# Shaping a minibinder against a MarR family regulator

A tryptophan on a loop, flanked by leucines and arginines, marks this site on a MarR family transcriptional regulator from Actinomycetota. Facing it is a helical minibinder of 77 residues.

Target sequence: MTRKSRNAGSSHGGARSAGIRVRRVYDPPEPDDGARVLVDRLWPRGLSKSDAALAEWCKDAAPSSELRRWYGHQEELYDAFAERYREELAQEAAQSALERLRELAADGPLTLLTATKDVERSHVRVLLDLLREDS

Starting binder sequence: QQQEEEEEEDEALANMDDIQIDYKVDLLAEDYLVENGLNPAEATPEEYLSLESERFKKRQKRILKRRRAELRRRRQQ

Backbone model:
């Protein structure tokens, strides 16, 4: 799905210019976060709903429990994990979640949130790359 | 068979870095929800938080304790 950029949002850094960014859910919310969306399957340990300040909890965009158990954050498996996660993202439920994320990004800034400490070897890196490929 | 499985698990725990241990603890939270009759895919933030009970915390502590014990055993060799 390609999002056309009209001038409607350009004066305030609309989706075309703002992009999508990633932050840890434990970092304090910032005014320019825009729509704050948790993309983990599990709720972050020790975090209240009010402190999270989420627009949405998008579990269907997260990898399956089976894939997470297999990956176990094993560095040698990351490339295979990313490939299998992209296959999961091609399925109907995940596609609906991706469409929702793209809608939010079109309305303003979108911040993807995760509890993981290693974003570069996480599902969120894969998700971000996938969303940016839709140009 | 059970003792071999515990020894293999202890070795695996000792091989994990801190991030991998966090990942395993997160997966245990999912298992704990299922054991208590909840579907992790449908659980609310409140349900997740209400099941972070002292029993689950004990399970977390036990995993970390086993890892530390195995690491100590390796250093004494």
């Amino acid at each position: 799905m390609t999002r056309k950029s009209r001038n409607a949002g350009s004066s305030h850094g609309g989706a075309r210019s703002a992009g999508i960014r990633v932050r840890r859910v434990y970092d304090p919310p910032e005014p320019d976060d825009g729509a704050r969306v948790l993309v983990d399957r599990l709720w972050p340990r020790g975090l209240s709903k009010s402190d999270a300040a989420l627009a949405e909890w998008c579990k269907d965009a997260a990898p399956s429990s089976e894939l997470r158990r297999w990956y176990g954050h094993q560095e040698e498996l990351y490339d295979a994990f990313a490939e299998r996660y992209r296959e999961e993202l091609a399925q109907e439920a995940a596609q609906s979640a991706l469409e929702r994320l793209r809608e939010l990004a079109a309305d303003g800034p979108l911040t993807l949130l995760t509890a993981t400490k290693d974003v570069e070897r996480s599902h969120v890196r894969v998700l971000l790359d996938l969303l940016r490929e839709d140009s | 068979q059970q003792q071999e499985e515990e020894e293999e698990e202890d070795e695996a725990l000792a091989n994990m870095d801190d991030i991998q241990i966090d990942y395993k603890v997160d997966l245990l939270a999912e298992d704990y929800l299922v054991e208590n009759g909840l579907n992790p895919a449908e659980a609310t933030p409140e349900e997740y938080l209400s099941l972070e009970s002292e029993r689950f915390k004990k399970r977390q502590k036990r995993i970390l304790k086993r890892r530390r014990a195995e690491l100590r055993r390796r250093r004494q060799q």

Every structure and binding effect here is a computed prediction, and none has been measured.

That tryptophan is the target's W43, and the binder's third helix lies against it. The binder's second helix runs past target R45, R68, R69, H73 and K117. Each step makes one mutation in the current lead, the best design so far. The starting design holds that place until a mutation improves on it.

## Step 1: Y23K

Binder Y23, in the second helix, rests against target R68, Y71, G72 and H73. What happens when lysine replaces it?

Result: Predicted binding is far weaker, and no reliable pose emerges. The likely cost is twofold: a broad ring is lost, and a positive charge arrives beside R68.

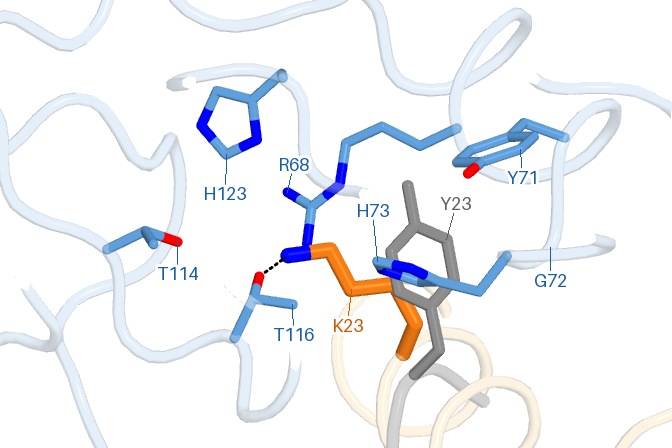
Y23K near target R68, Y71, G72 and H73, with the old side chain gray, the new one orange and target residues blue. The close-ups each come from a single predicted structure, whose polar contacts are dashed; the discussion ignores those that don't recur across predictions.

## Step 2: E30A

Binder E30 touches target L42, hydrogen bonds to S65 and forms a salt bridge with R68. How does alanine fare here?

Result: Predicted affinity is lower, and the binder's placement becomes uncertain. A methyl group can make neither polar interaction, which probably accounts for the drop.

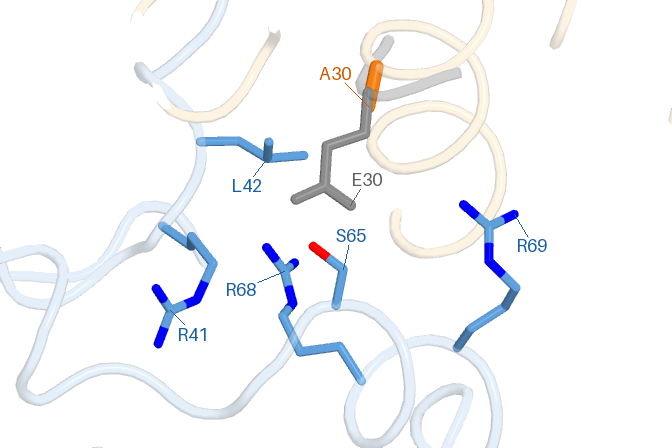
E30A beside target L42, S65, R68 and R69.

## Step 3: D22F

In the same helix, binder D22 pairs its charge with target K117. What does phenylalanine do in its place?

Result: The mutation is predicted to diminish binding. The complex cannot be modelled with confidence, but leaving K117 without its acidic partner is a plausible cause.

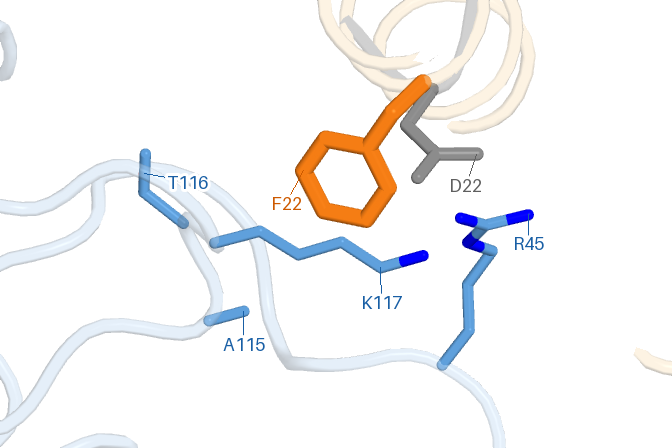
D22F with target R45, T116 and K117.

## Step 4: E46D

Binder E46, in the third helix, only grazes target K49. What if it is shortened to aspartate?

Result: Predicted binding is about the same, so the current lead stays. D46 has no lasting contact; binder L49 gains one with target S48, and binder A43 loses its backbone hydrogen bond to target K59. Position 46 appears peripheral.

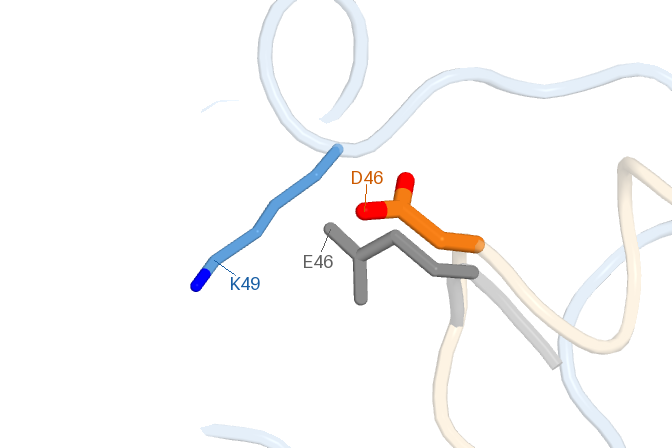
E46D next to target K49.

## Step 5: L49F

Binder L49, also in the third helix, lies against target W43 and L47. How is phenylalanine received there?

Result: Predicted binding is weaker, with no dependable pose. The larger, rigid ring may be hard to accommodate against this target loop.

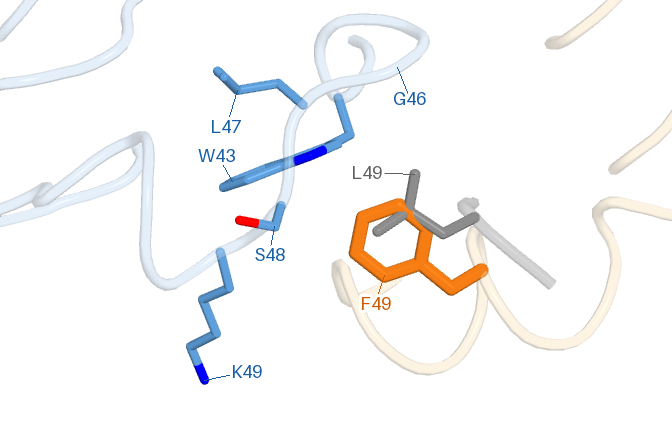
L49F alongside target W43, L47 and S48.

## Step 6: D26M

Back in the second helix, binder D26 touches target L42 and forms a salt bridge with R45. What follows from a switch to methionine?

Result: Predicted affinity falls. M26 merely brushes target L42, A115 and T116, apparently too little packing to repay the lost salt bridge.

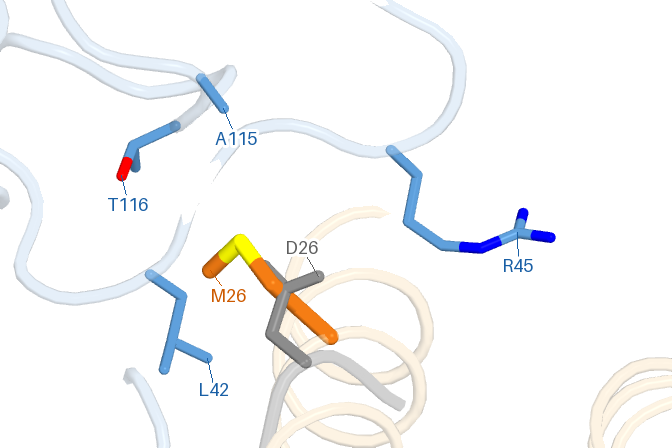
D26M among target L42, R45, A115 and T116.

## Step 7: D31F

Binder D31 makes a salt bridge with R69, on a target helix. What if phenylalanine faces that arginine instead?

Result: Binding is predicted to weaken, and the modelled arrangement is unreliable. A bulky, nonpolar ring may be ill suited to this charged spot.

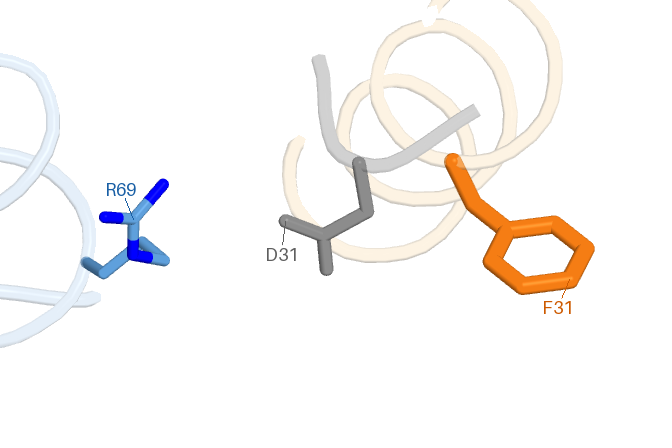
D31F and target R69.

## Step 8: I19L

Binder I19, in the second helix, nestles against target loop residues H73 and D118. Does its isomer leucine make a difference?

Result: Predicted affinity is essentially unchanged, and the mutation is not kept. L19 holds both contacts and adds target K117, while binder Q20 loses its hydrogen bond to the H73 backbone. The two similar side chains seem to fill the space about equally well.

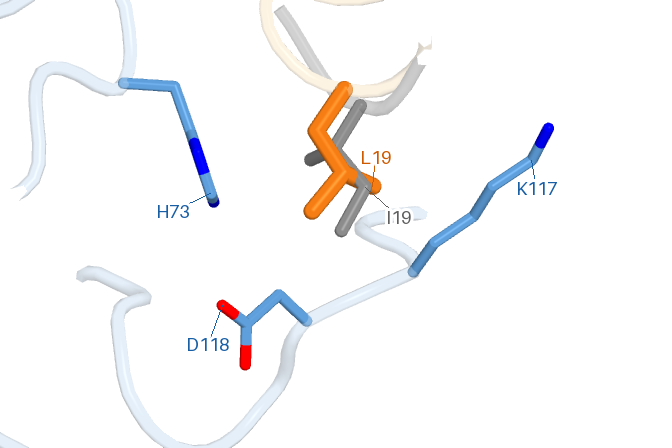
I19L with target H73, K117 and D118.

## Step 9: D31E

Binder D31 still pairs with target R69. What does glutamate, one carbon longer, do?

Result: Predicted binding holds roughly level, and the current lead keeps aspartate. E31 makes no persistent contact, and binder A43 loses its backbone hydrogen bond to target K59. The salt bridge thus looks dispensable, suggesting that phenylalanine's problem is its bulk or its lack of negative charge.

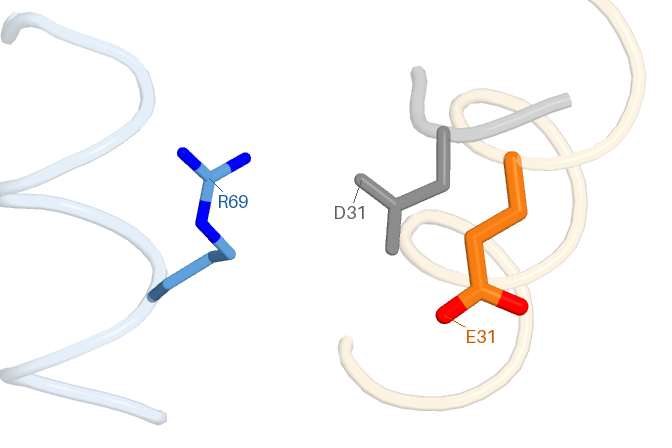
D31E beside target R69.

## Step 10: V25K

Binder V25 leans on target R45 from the second helix. How does lysine compare?

Result: Predicted affinity is lower, and the binder finds no convincing placement. Repulsion between lysine and R45 is a reasonable inference.

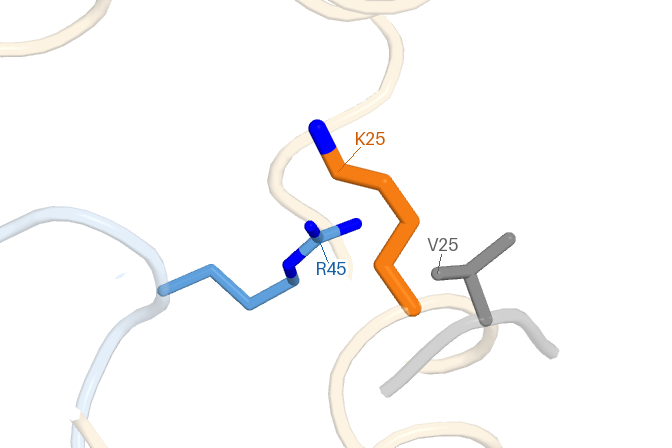
V25K next to target R45.

## Step 11: E30F

Binder E30 engages target L42, S65 and R68. What happens with a large aromatic side chain here?

Result: Phenylalanine is predicted to diminish binding. F30 touches L42 and S65 but makes neither the hydrogen bond nor the salt bridge, although binder D26 now pairs with R68. Taken with alanine, this suggests that the position needs glutamate's polar chemistry more than bulk.

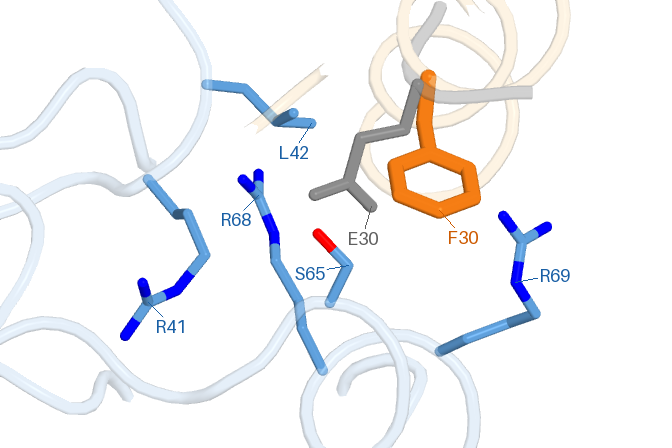
E30F among target L42, S65, R68 and R69.

## Step 12: I19R

Binder I19 sits against target H73 and the acidic D118. What does arginine bring?

Result: Predicted affinity is much lower, with no trustworthy pose. Pairing with D118 might seem possible, but target K117 and R121 are also nearby. Since leucine is tolerated, a compact hydrophobic side chain probably fits better than a long cationic one.

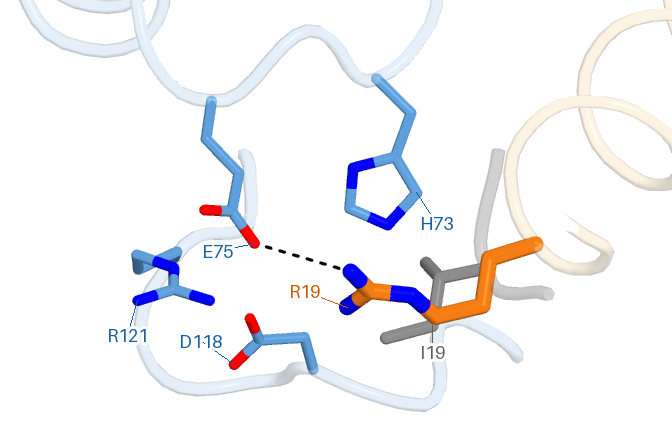
I19R with target H73, E75, D118 and R121.

## Step 13: Q60K

Binder Q60, in the fourth helix, makes only glancing contact with target R45. Does a lysine there matter?

Result: Predicted binding is weaker, and the docking is uncertain. With little contact to lose, the added positive charge near R45 is the likelier cause.

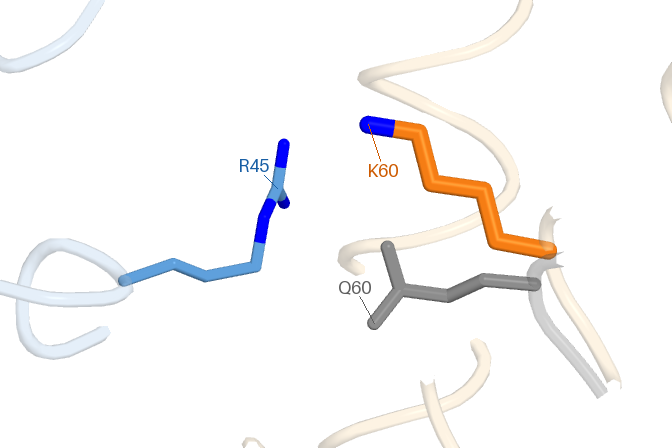
Q60K near target R45.

## Step 14: L49Q

Binder L49 offers a hydrophobic surface to target W43 and L47. What if it becomes polar glutamine?

Result: Predicted binding is stronger, and L49Q joins the current lead. Q49 only skims L47, and binder A43 loses its backbone hydrogen bond to target K59, so the contacts do not explain the gain. Given phenylalanine's result, this spot may be partly exposed and prefer a flexible polar group.

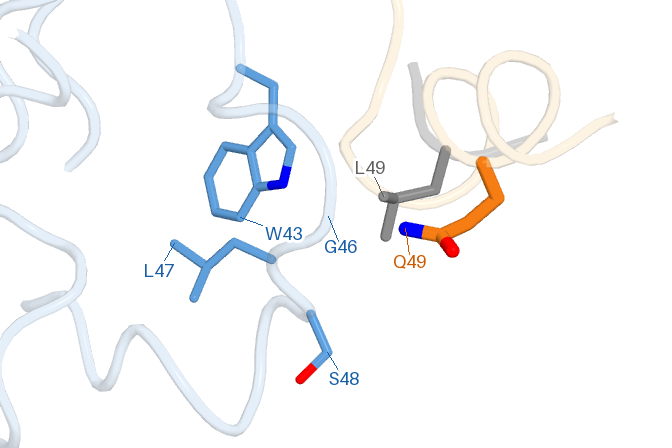
L49Q alongside target W43, G46, L47 and S48.

## Step 15: L27Q

In the current lead, binder L27 lies against target R69 from the second helix. How does glutamine fare at this position?

Result: The mutation is predicted to boost binding greatly, and it is carried forward with L49Q. Q27 still rests on R69 and adds a hydrogen bond to it involving the backbone. Binder Y23 and D26 gain packing against target R68, and binder E30 against R69. A polar amide probably suits these arginines better and may help its neighbours settle.

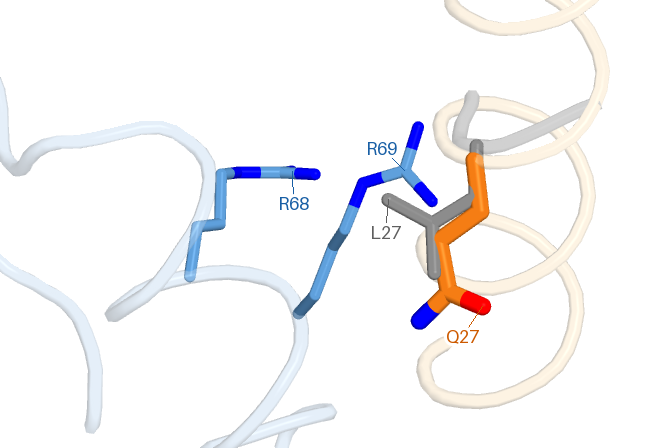
L27Q beside target R68 and R69.

## Step 16: Y48H

Binder Y48, in the third helix, meets target L42, W43 and W57. What does histidine's smaller ring change?

Result: Predicted affinity is lower, so tyrosine stays. H48 touches the same residues, but binder V25 parts from target R45, and target R69 loses its hydrogen bond with binder Q27 and its packing with E30. The smaller, more polar ring may cover the hydrophobic patch less well and shift the binder.

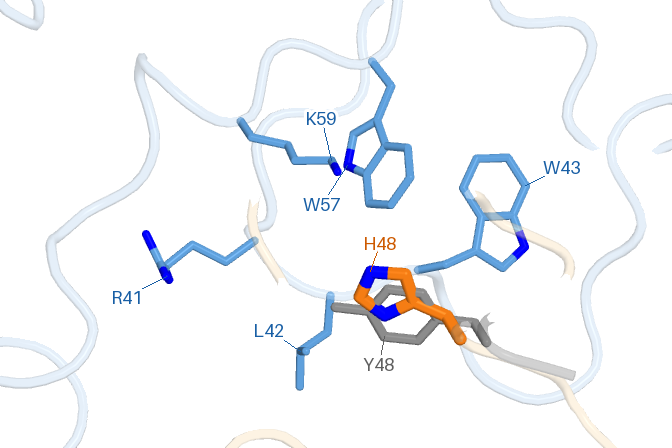
Y48H with target L42, W43 and W57.

## Step 17: K57R

Binder K57, in the fourth helix, has no consistent contact with the target. What happens when arginine supplies the same charge?

Result: Predicted binding is far weaker, and the mutation is dropped. R57 hydrogen bonds to the backbone of target W43 and lies against R45. Binder P40 gains a backbone hydrogen bond to target K59, and binder Q49 engages target W43 and L47. Yet V25 loses target R45, while Q27's hydrogen bond and E30's packing with target R69 disappear. The new contacts may come at the expense of the second helix's fit.

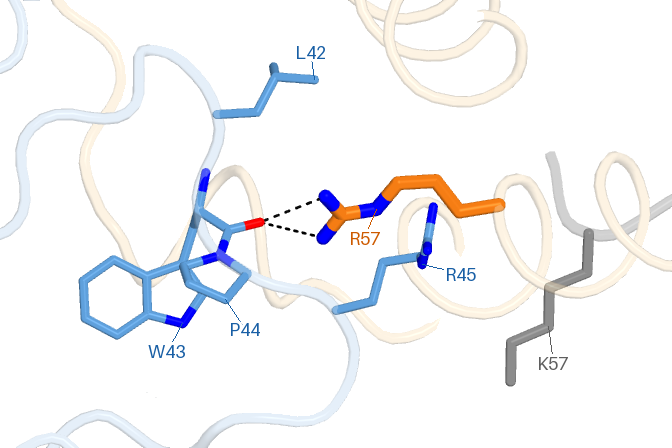
K57R near target W43 and R45, with the old binder laid onto the new pose.

## The final design

The best design carries L27Q and L49Q. Its predicted binding is far stronger than the starting design's, and its interface is modelled with confidence.

Final binder sequence: QQQEEEEEEDEALANMDDIQIDYKVDQLAEDYLVENGLNPAEATPEEYQSLESERFKKRQKRILKRRRAELRRRRQQ

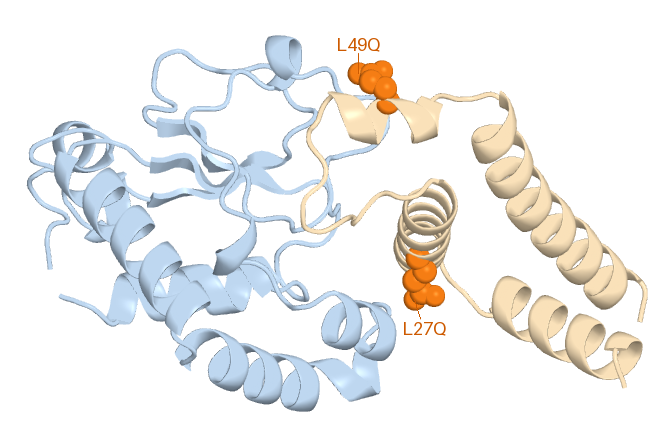
The whole final complex, with the target pale blue, the binder pale orange and the side chains changed by L27Q and L49Q as orange spheres.

## What this target wants from a binder

The predictions favor a second helix that meets the target's positive charges with acidic and polar side chains. In the final model, binder D22 pairs with target K117, D26 with R45 and R68, and E30 with R69 while also hydrogen bonding to S65. Glutamine at binder position 27, against target R69, brings the largest predicted gain. Position 31 accepts either acid.

They also favor well-placed rings and compact hydrophobic groups: binder Y23 against target R68, Y71, G72 and H73, binder Y48 against target L42, W43 and W57, isoleucine or leucine at 19, and valine at 25. At 49, glutamine is preferred to leucine or phenylalanine.

The changes to avoid, by these predictions, are new positive charges at binder positions 19, 23, 25 and 60, nonpolar replacements for the acids at 22, 26, 30 and 31, histidine at 48, and arginine at 57. Extra contacts alone do not ensure higher predicted affinity, especially when they loosen the second helix's hold on the target's arginines.